# Fitting a helical minibinder to a DUF982 protein

How can a small binder cover exposed hydrophobic side chains when charged ones sit right beside them? That was the problem on this DUF982 domain-containing protein from Hyphomicrobiales, where a mostly helical site mixes leucine, methionine and isoleucine with lysine, arginine and glutamate.

Target sequence: MGMKLFHKPVRVQIGRIDRDRIVLGTEDAAKILLRAWPSTCDKKRQEAMRACLEVIKGKKPPSVARKAFIAAAQEARVLLDEEVRA

Starting binder, 63 residues: MSEEDRREIRSLLEGKRIVRELVEALVAQAGGSEAGRRASRRLWSDFRRYPRSLDRRIRRIRA

Backbone model:
Amino acid sequence: MGMKLFHKPVRVQIGRIDRDRIVLGTEDAAKILLRAWPSTCDKKRQEAMRACLEVIKGKKPPSVARKAFIAAAQEARVLLDEEVRA
Amino acid sequence: MSEEDRREIRSLLEGKRIVRELVEALVAQAGGSEAGRRASRRLWSDFRRYPRSLDRRIRRIRA
């Protein structure tokens, strides 16, 4: 259960200003990439989806998905903060 | 069965659903080339293995 959680949450802005999403782990990231992402065909989006798949299958640590998700969010210009404090 | 057990089962089933959606999306993007078809077969093979392991875990929890 906790094996898929990120060690630090990631904050992204999907949609309008003031509609922040706090991404707590790999499943949250996967849902956003699949269902709410601002573009349909980005290289980094695909790499992030693949990373999330490997983490959910237990083949890689959650940090791999977090790093890939941050890269995708930077490419899509939706990243707000990758060092969200508790 | 405890509430913790029920929550674990719901979490495992949600994980299975997400994996299926990820595989579907990645297969759609792989294309029809030989490399794309190989990647698609591997993705679906992985998906088939994942649900069986998950189903065994659920049965263990319910035992």
């Amino acid at each position: 259960m906790g094996m898929k959680l990120f060690h630090k949450p990631v904050r992204v802005q999907i949609g309008r200003i003031d509609r922040d999403r706090i991404v707590l782990g790999t499943e949250d990231a996967a849902k956003i990439l699949l269902r709410a992402w601002p573009s349909t065909c980005d290289k980094k989006r695909q790499e992030a989806m693949r990373a999330c798949l490997e983490v959910i299958k237990g083949k890689k640590p959650p940090s791999v998905a977090r790093k890939a998700f941050i890269a995708a969010a930077q490419e899509a210009r939706v990243l707000l903060d990758e060092e969200v404090r508790a | 069965m405890s509430e913790e057990d029920r929550r674990e089962i719901r979490s495992l089933l949600e994980g299975k659903r997400i994996v299926r959606e990820l595989v579907e999306a990645l297969v759609a993007q792989a294309g029809g080339s030989e490399a794309g078809r190989r990647a698609s077969r591997r993705l679906w093979s992985d998906f088939r293995r994942y649900p069986r392991s998950l189903d065994r875990r659920i049965r263990r929890i319910r035992a």

No affinity experiments back what follows; the structures and outcomes are all predictions. Each mutant was built on the best binder so far, the working design, and ranked against it. Substitutions always refer to the binder and were dropped unless noted.

## Contacts along both helices

I18K/D46Q scored far below the starting design. On binder helix 1, Ile18 had rested against target Glu27 and Lys31, while Asp46 on helix 2 had formed a salt bridge with target Lys57. The mutant could not be placed reliably. A new positive charge beside target Lys31 and the loss of the bridge were both plausible causes.

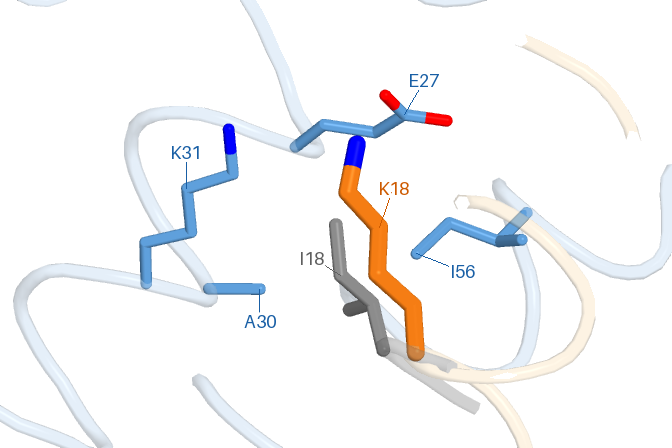
I18K overlaid on the earlier pose, with the old side chain gray, the new one orange, and target Glu27, Ala30, Lys31 and Ile56 blue. The close-ups each come from a single predicted structure, whose polar contacts are dashed; the discussion ignores those that don't recur across predictions.

L26F/Q29F left the modelled interaction about as strong as before. Binder Leu26 had lain against target Met49 and Arg50, and binder Gln29 had hydrogen-bonded to target Gln46. In a different pose, Phe26 met target Glu27, Ala30, Lys31 and Ile56, and Phe29 met target Met1. The tie therefore did not show that the rings fitted the original sites.

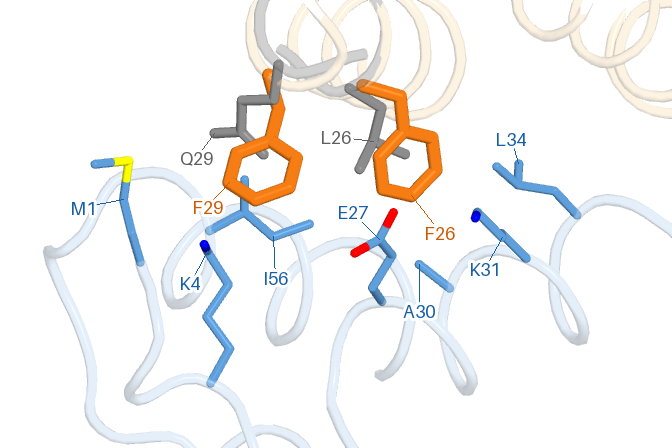
L26F/Q29F with the old binder overlaid on the new pose, near target Met1, Glu27, Ala30, Lys31 and Ile56.

With Q29R/L43V, the binder was about equally likely to bind, by the model. It adopted another pose, in which Arg29 paired with target Glu27 and touched target Ile56, perhaps offsetting the lost hydrogen bond. Binder Leu43 had only grazed target Leu53, and Val43 found no lasting partner.

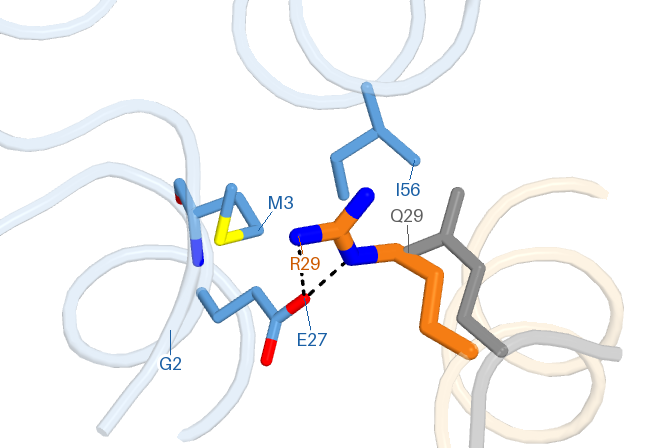
Q29R with the old binder overlaid on the new pose, beside target Gly2, Met3, Glu27 and Ile56.

S11W/Y50W scored level with the working design. Binder Ser11 had brushed target Met1 and Glu27, and binder Tyr50 had leaned on target Ile56 and Lys57. In a changed pose, Trp11 lay against target Cys41, Asp42, Lys43 and Gln46, with a backbone hydrogen bond to the last, while Trp50 met target Arg45 and Met49. The larger rings found partners but brought no predicted advantage.

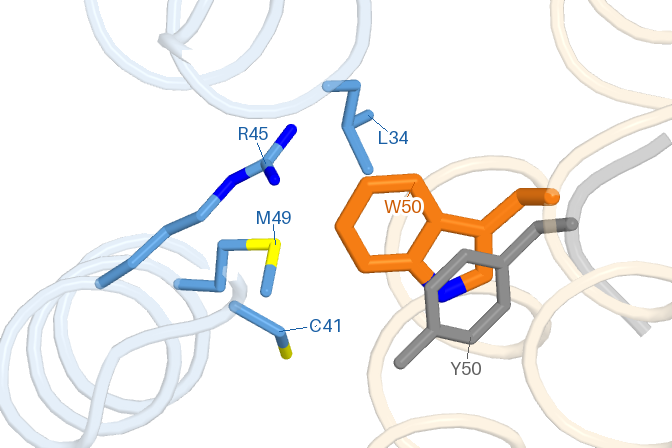
Y50W with the old binder overlaid on the new pose, near target Leu34, Cys41, Arg45 and Met49.

## Helix 2 beyond the contact surface

P51A/R62L strengthened the modelled interaction and became the working design. Neither position touched the target steadily before or after, so direct contacts did not explain the gain. Elsewhere, binder Asp46 no longer sat near the like charge of target Glu54, and binder Tyr50 lost touch with target Ile56. Proline lacks the backbone NH used in helical hydrogen bonds, so alanine may have steadied helix 2, although its effect could not be separated from that of R62L.

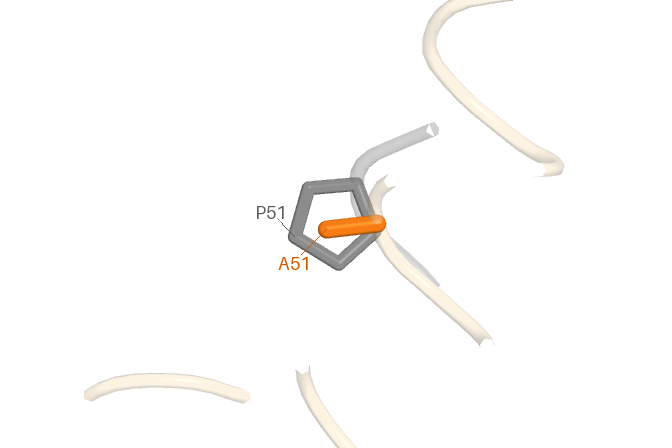
P51A, with no target residue near enough to be drawn.

## The middle of helix 1 and its neighbours

E21R/L22V made no appreciable difference to predicted binding. Binder Glu21 had touched target Leu34 and formed a salt bridge with target Arg35, while binder Leu22 had nestled among target Ala30, Leu34, Met49, Cys52 and Leu53. In the mutant's different pose, both new side chains reached target Leu53, and Val22 also met target Met49. Valine may have preserved enough hydrophobic contact to support this alternative.

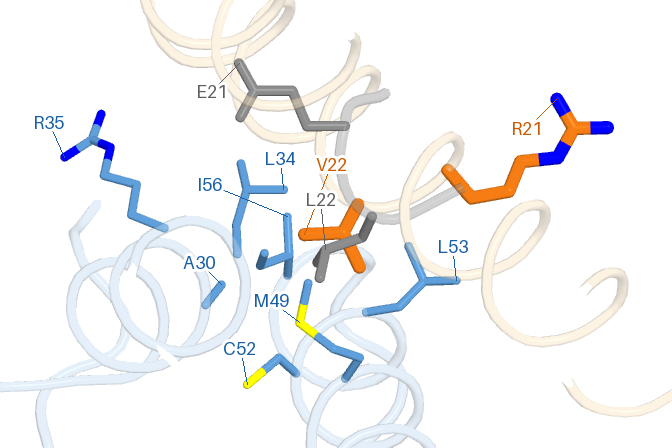
E21R/L22V among target Ala30, Leu34, Arg35, Met49, Cys52, Leu53 and Ile56.

The E14S/L22W mutant was expected to be a much weaker binder, and its placement was uncertain. Serine could not keep the salt bridge between binder Glu14 and target Lys31, and tryptophan was probably too bulky for the hydrophobic patch that leucine had occupied.

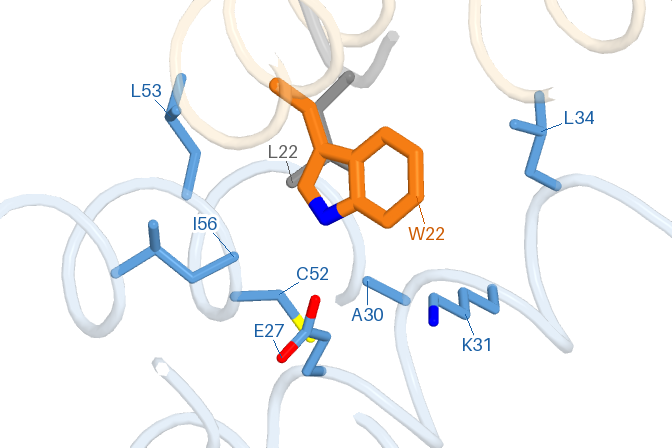
L22W with target Glu27, Ala30, Lys31, Leu34, Cys52, Leu53 and Ile56.

After L26V/Q29S, the modelled interaction got weaker. The old side chains had reached target Met49, Arg50 and Gln46, whereas neither shorter replacement held a steady contact. The pose shifted, and binder Glu14, Val19 and Tyr50 parted from target Lys31, Leu53 and Lys57, respectively. Reach at this end of the helix seemed to help seat the rest.

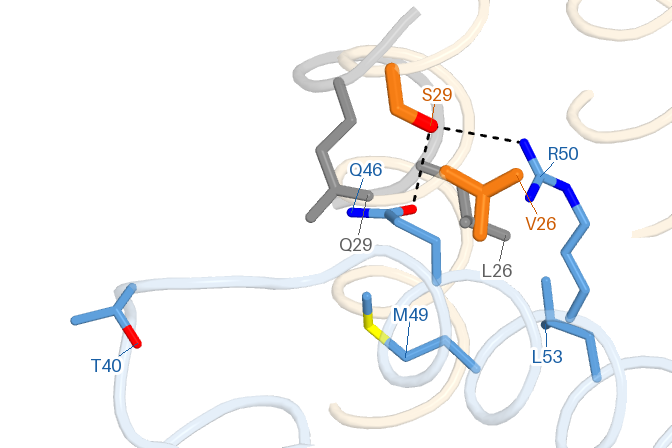
L26V/Q29S near target Thr40, Gln46, Met49, Arg50 and Leu53.

I18K/L26P was far less likely to bind, by the model, and gave no dependable pose. In the working design, Ile18 had touched target Glu27, Lys31 and Ile56, and Leu26 had covered target Met49 and Arg50. Lysine put a charge into the first site, while proline likely both reduced packing at the second and distorted helix 1.

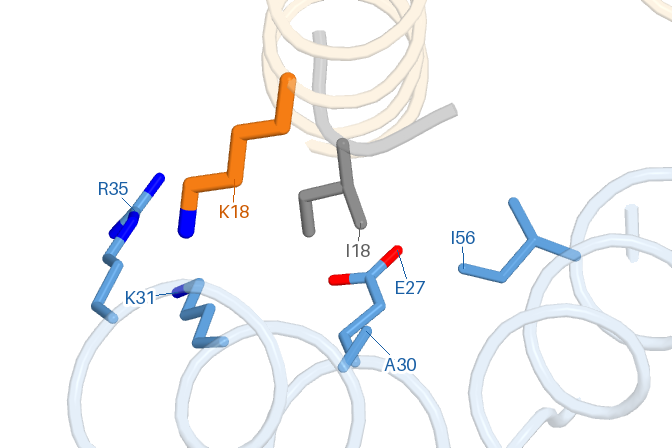
I18K overlaid on the earlier pose, beside target Glu27, Ala30, Lys31, Arg35 and Ile56.

L22A/Y50L scored below the working design. The binder sat differently, with Ala22 keeping only target Met49 from leucine's former partners. Binder position 50 traded target Lys57 for target Leu34 and Arg45. A methyl group probably covered too little of the hydrophobic patch, though losing the tyrosine may also have mattered.

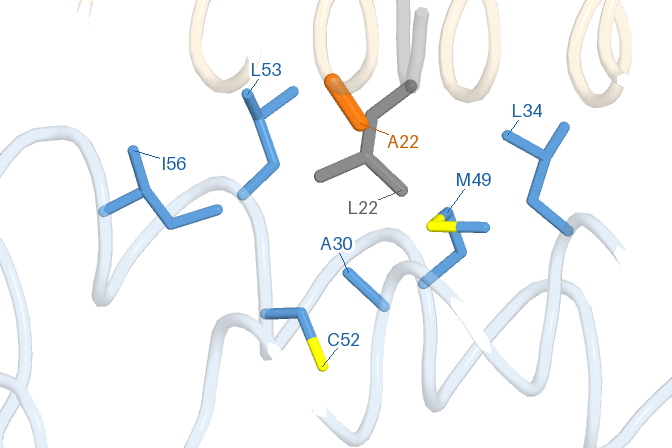
L22A facing target Ala30, Leu34, Met49, Cys52, Leu53 and Ile56.

With L22G/L26F, the modelled interaction became much weaker, and no convincing arrangement emerged. Glycine left no side chain to lie between target Leu34 and Leu53, and it tends to loosen helices. Binder Phe26 had been tolerated earlier, which cast suspicion on the glycine, but that was alongside different substitutions and in an altered pose.

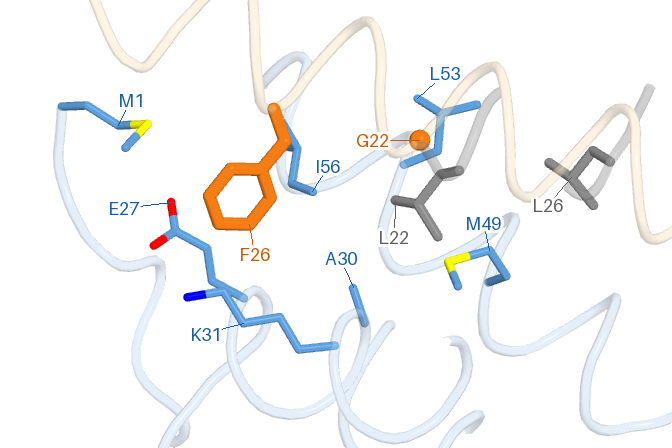
L22G/L26F with target Met1, Glu27, Ala30, Lys31, Met49, Leu53 and Ile56.

E14A/L26M was expected to bind about as well as the working design. Binder Ala14 gave up the bridge to target Lys31 and only skimmed target Glu27. Binder Met26 retained target Met49 and Arg50 and added Leu53, suggesting that a flexible hydrophobic chain could stand in for leucine. Meanwhile, binder Val19 reached target Lys57, and binder Val23 left target Leu53.

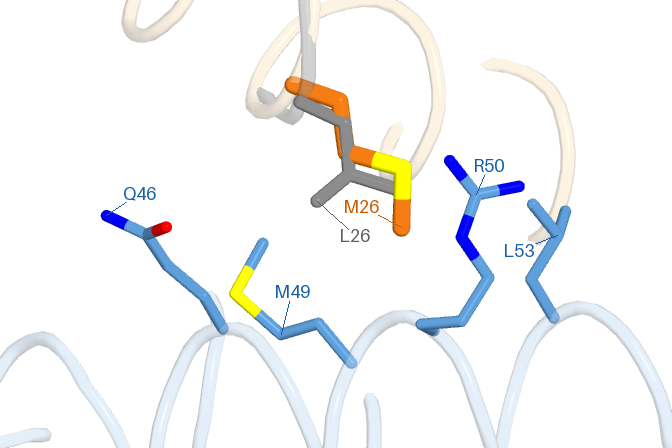
L26M beside target Gln46, Met49, Arg50 and Leu53.

I18K/L22E scored far below the working design and had no trustworthy pose. Charges replaced the hydrocarbon that had stretched from target Glu27 and Lys31 across to Met49 and Leu53. Stripping water from a charged group is costly without a suitable partner, which likely made glutamate a poor match for the hydrophobic patch.

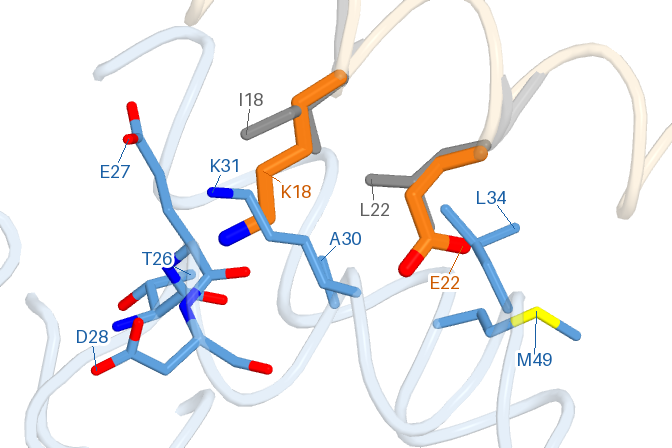
I18K/L22E overlaid on the earlier pose, near target Glu27, Ala30, Lys31, Leu34 and Met49.

## The charged rim and the patch within it

E14K/V19A was more likely to bind, by the model, and was carried forward as the working design. Where binder Glu14 had paired with target Lys31, Lys14 paired with target Glu27, despite remaining near the positive Lys31. Binder Val19 had pressed against target Leu53 and Ile56, which Ala19 hardly reached. The new salt bridge may have been better placed, or alanine, which favors helices more than valine does, may have helped. Neither substitution was tested alone.

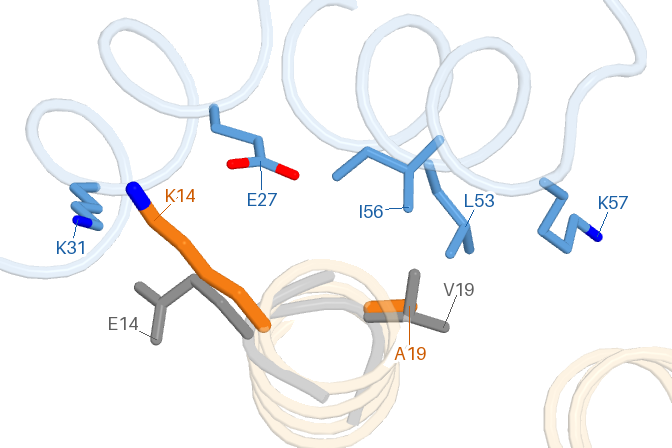
E14K/V19A with target Glu27, Lys31, Leu53, Ile56 and Lys57.

L22G/L26K gave a far weaker modelled interaction, with no reliable placement. Binder Leu22 had still covered the hydrophobic patch, and binder Leu26 had touched target Gln46, Met49 and Arg50. Glycine presumably left the patch bare, while lysine risked repulsion from target Arg50.

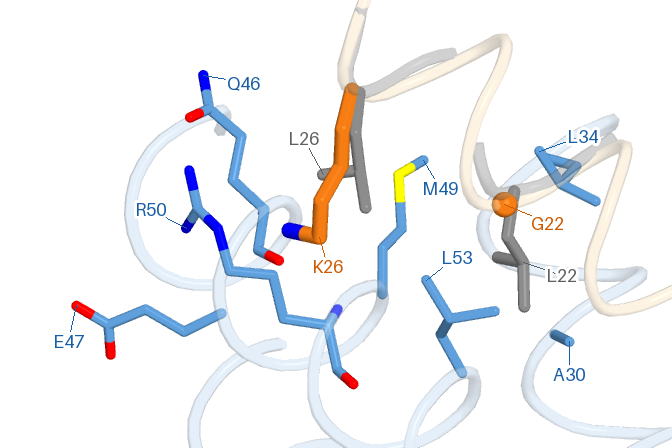
L22G/L26K overlaid on the earlier pose, near target Ala30, Leu34, Gln46, Met49, Arg50 and Leu53.

G15A/A39E scored about even with the working design. Like the glycine before it, binder Ala15 made only glancing contact with target Lys4, Glu27 and Ile56. Binder position 39, previously without a steady partner, gained a salt bridge to target Arg50. Competition from water may explain why this brought no clear benefit.

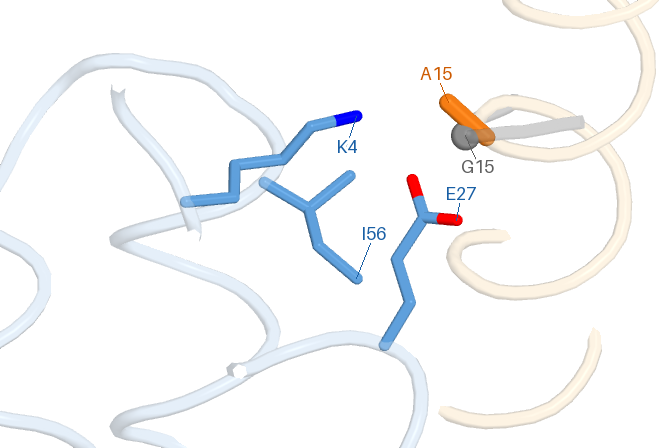
G15A near target Lys4, Glu27 and Ile56.

## The interface as a whole

The best-ranked variant carried E14K/V19A/P51A/R62L. It scored far above the start, and its interface was predicted with confidence.

Final sequence: MSEEDRREIRSLLKGKRIARELVEALVAQAGGSEAGRRASRRLWSDFRRYARSLDRRIRRILA

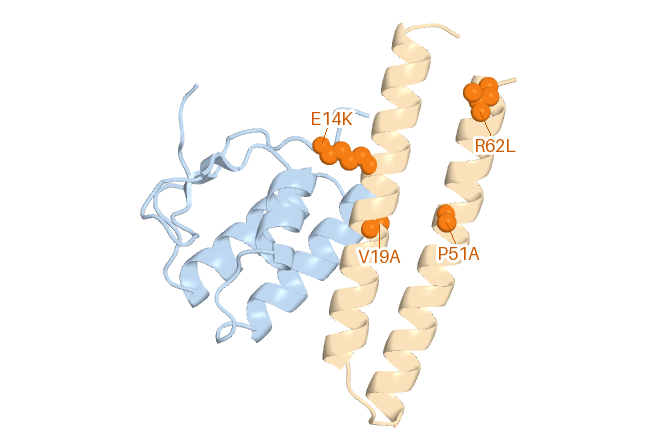
The final complex, with the target pale blue, the binder pale orange and side chains that differ from the start as orange spheres.

The predictions favored a stripe of medium-sized hydrophobic side chains on binder helix 1. Leu22 covered target Ala30, Leu34, Met49, Cys52 and Leu53, flanked by Ile18 against target Glu27, Lys31 and Ile56, and by leucine or methionine at position 26 against target Met49 and Arg50. Binder Val23 and Tyr50 added contacts with target Leu53 and Lys57, respectively.

Around that stripe, the preferred design matched binder Lys14 with target Glu27, binder Glu21 with target Arg35, and binder Gln29 with target Gln46, though these polar contacts appeared more replaceable. The predictions also favored binder Ala19 together with Lys14, and Ala51 together with Leu62, possibly through helix stability.

Binder choices to avoid were lysine at 18; glycine, alanine, tryptophan or glutamate at 22; and valine, proline or lysine at 26. Each came paired with another substitution, so the recurring pattern was better evidence than any single case: the model preferred a snug, uncharged centre, with charges kept to the rim.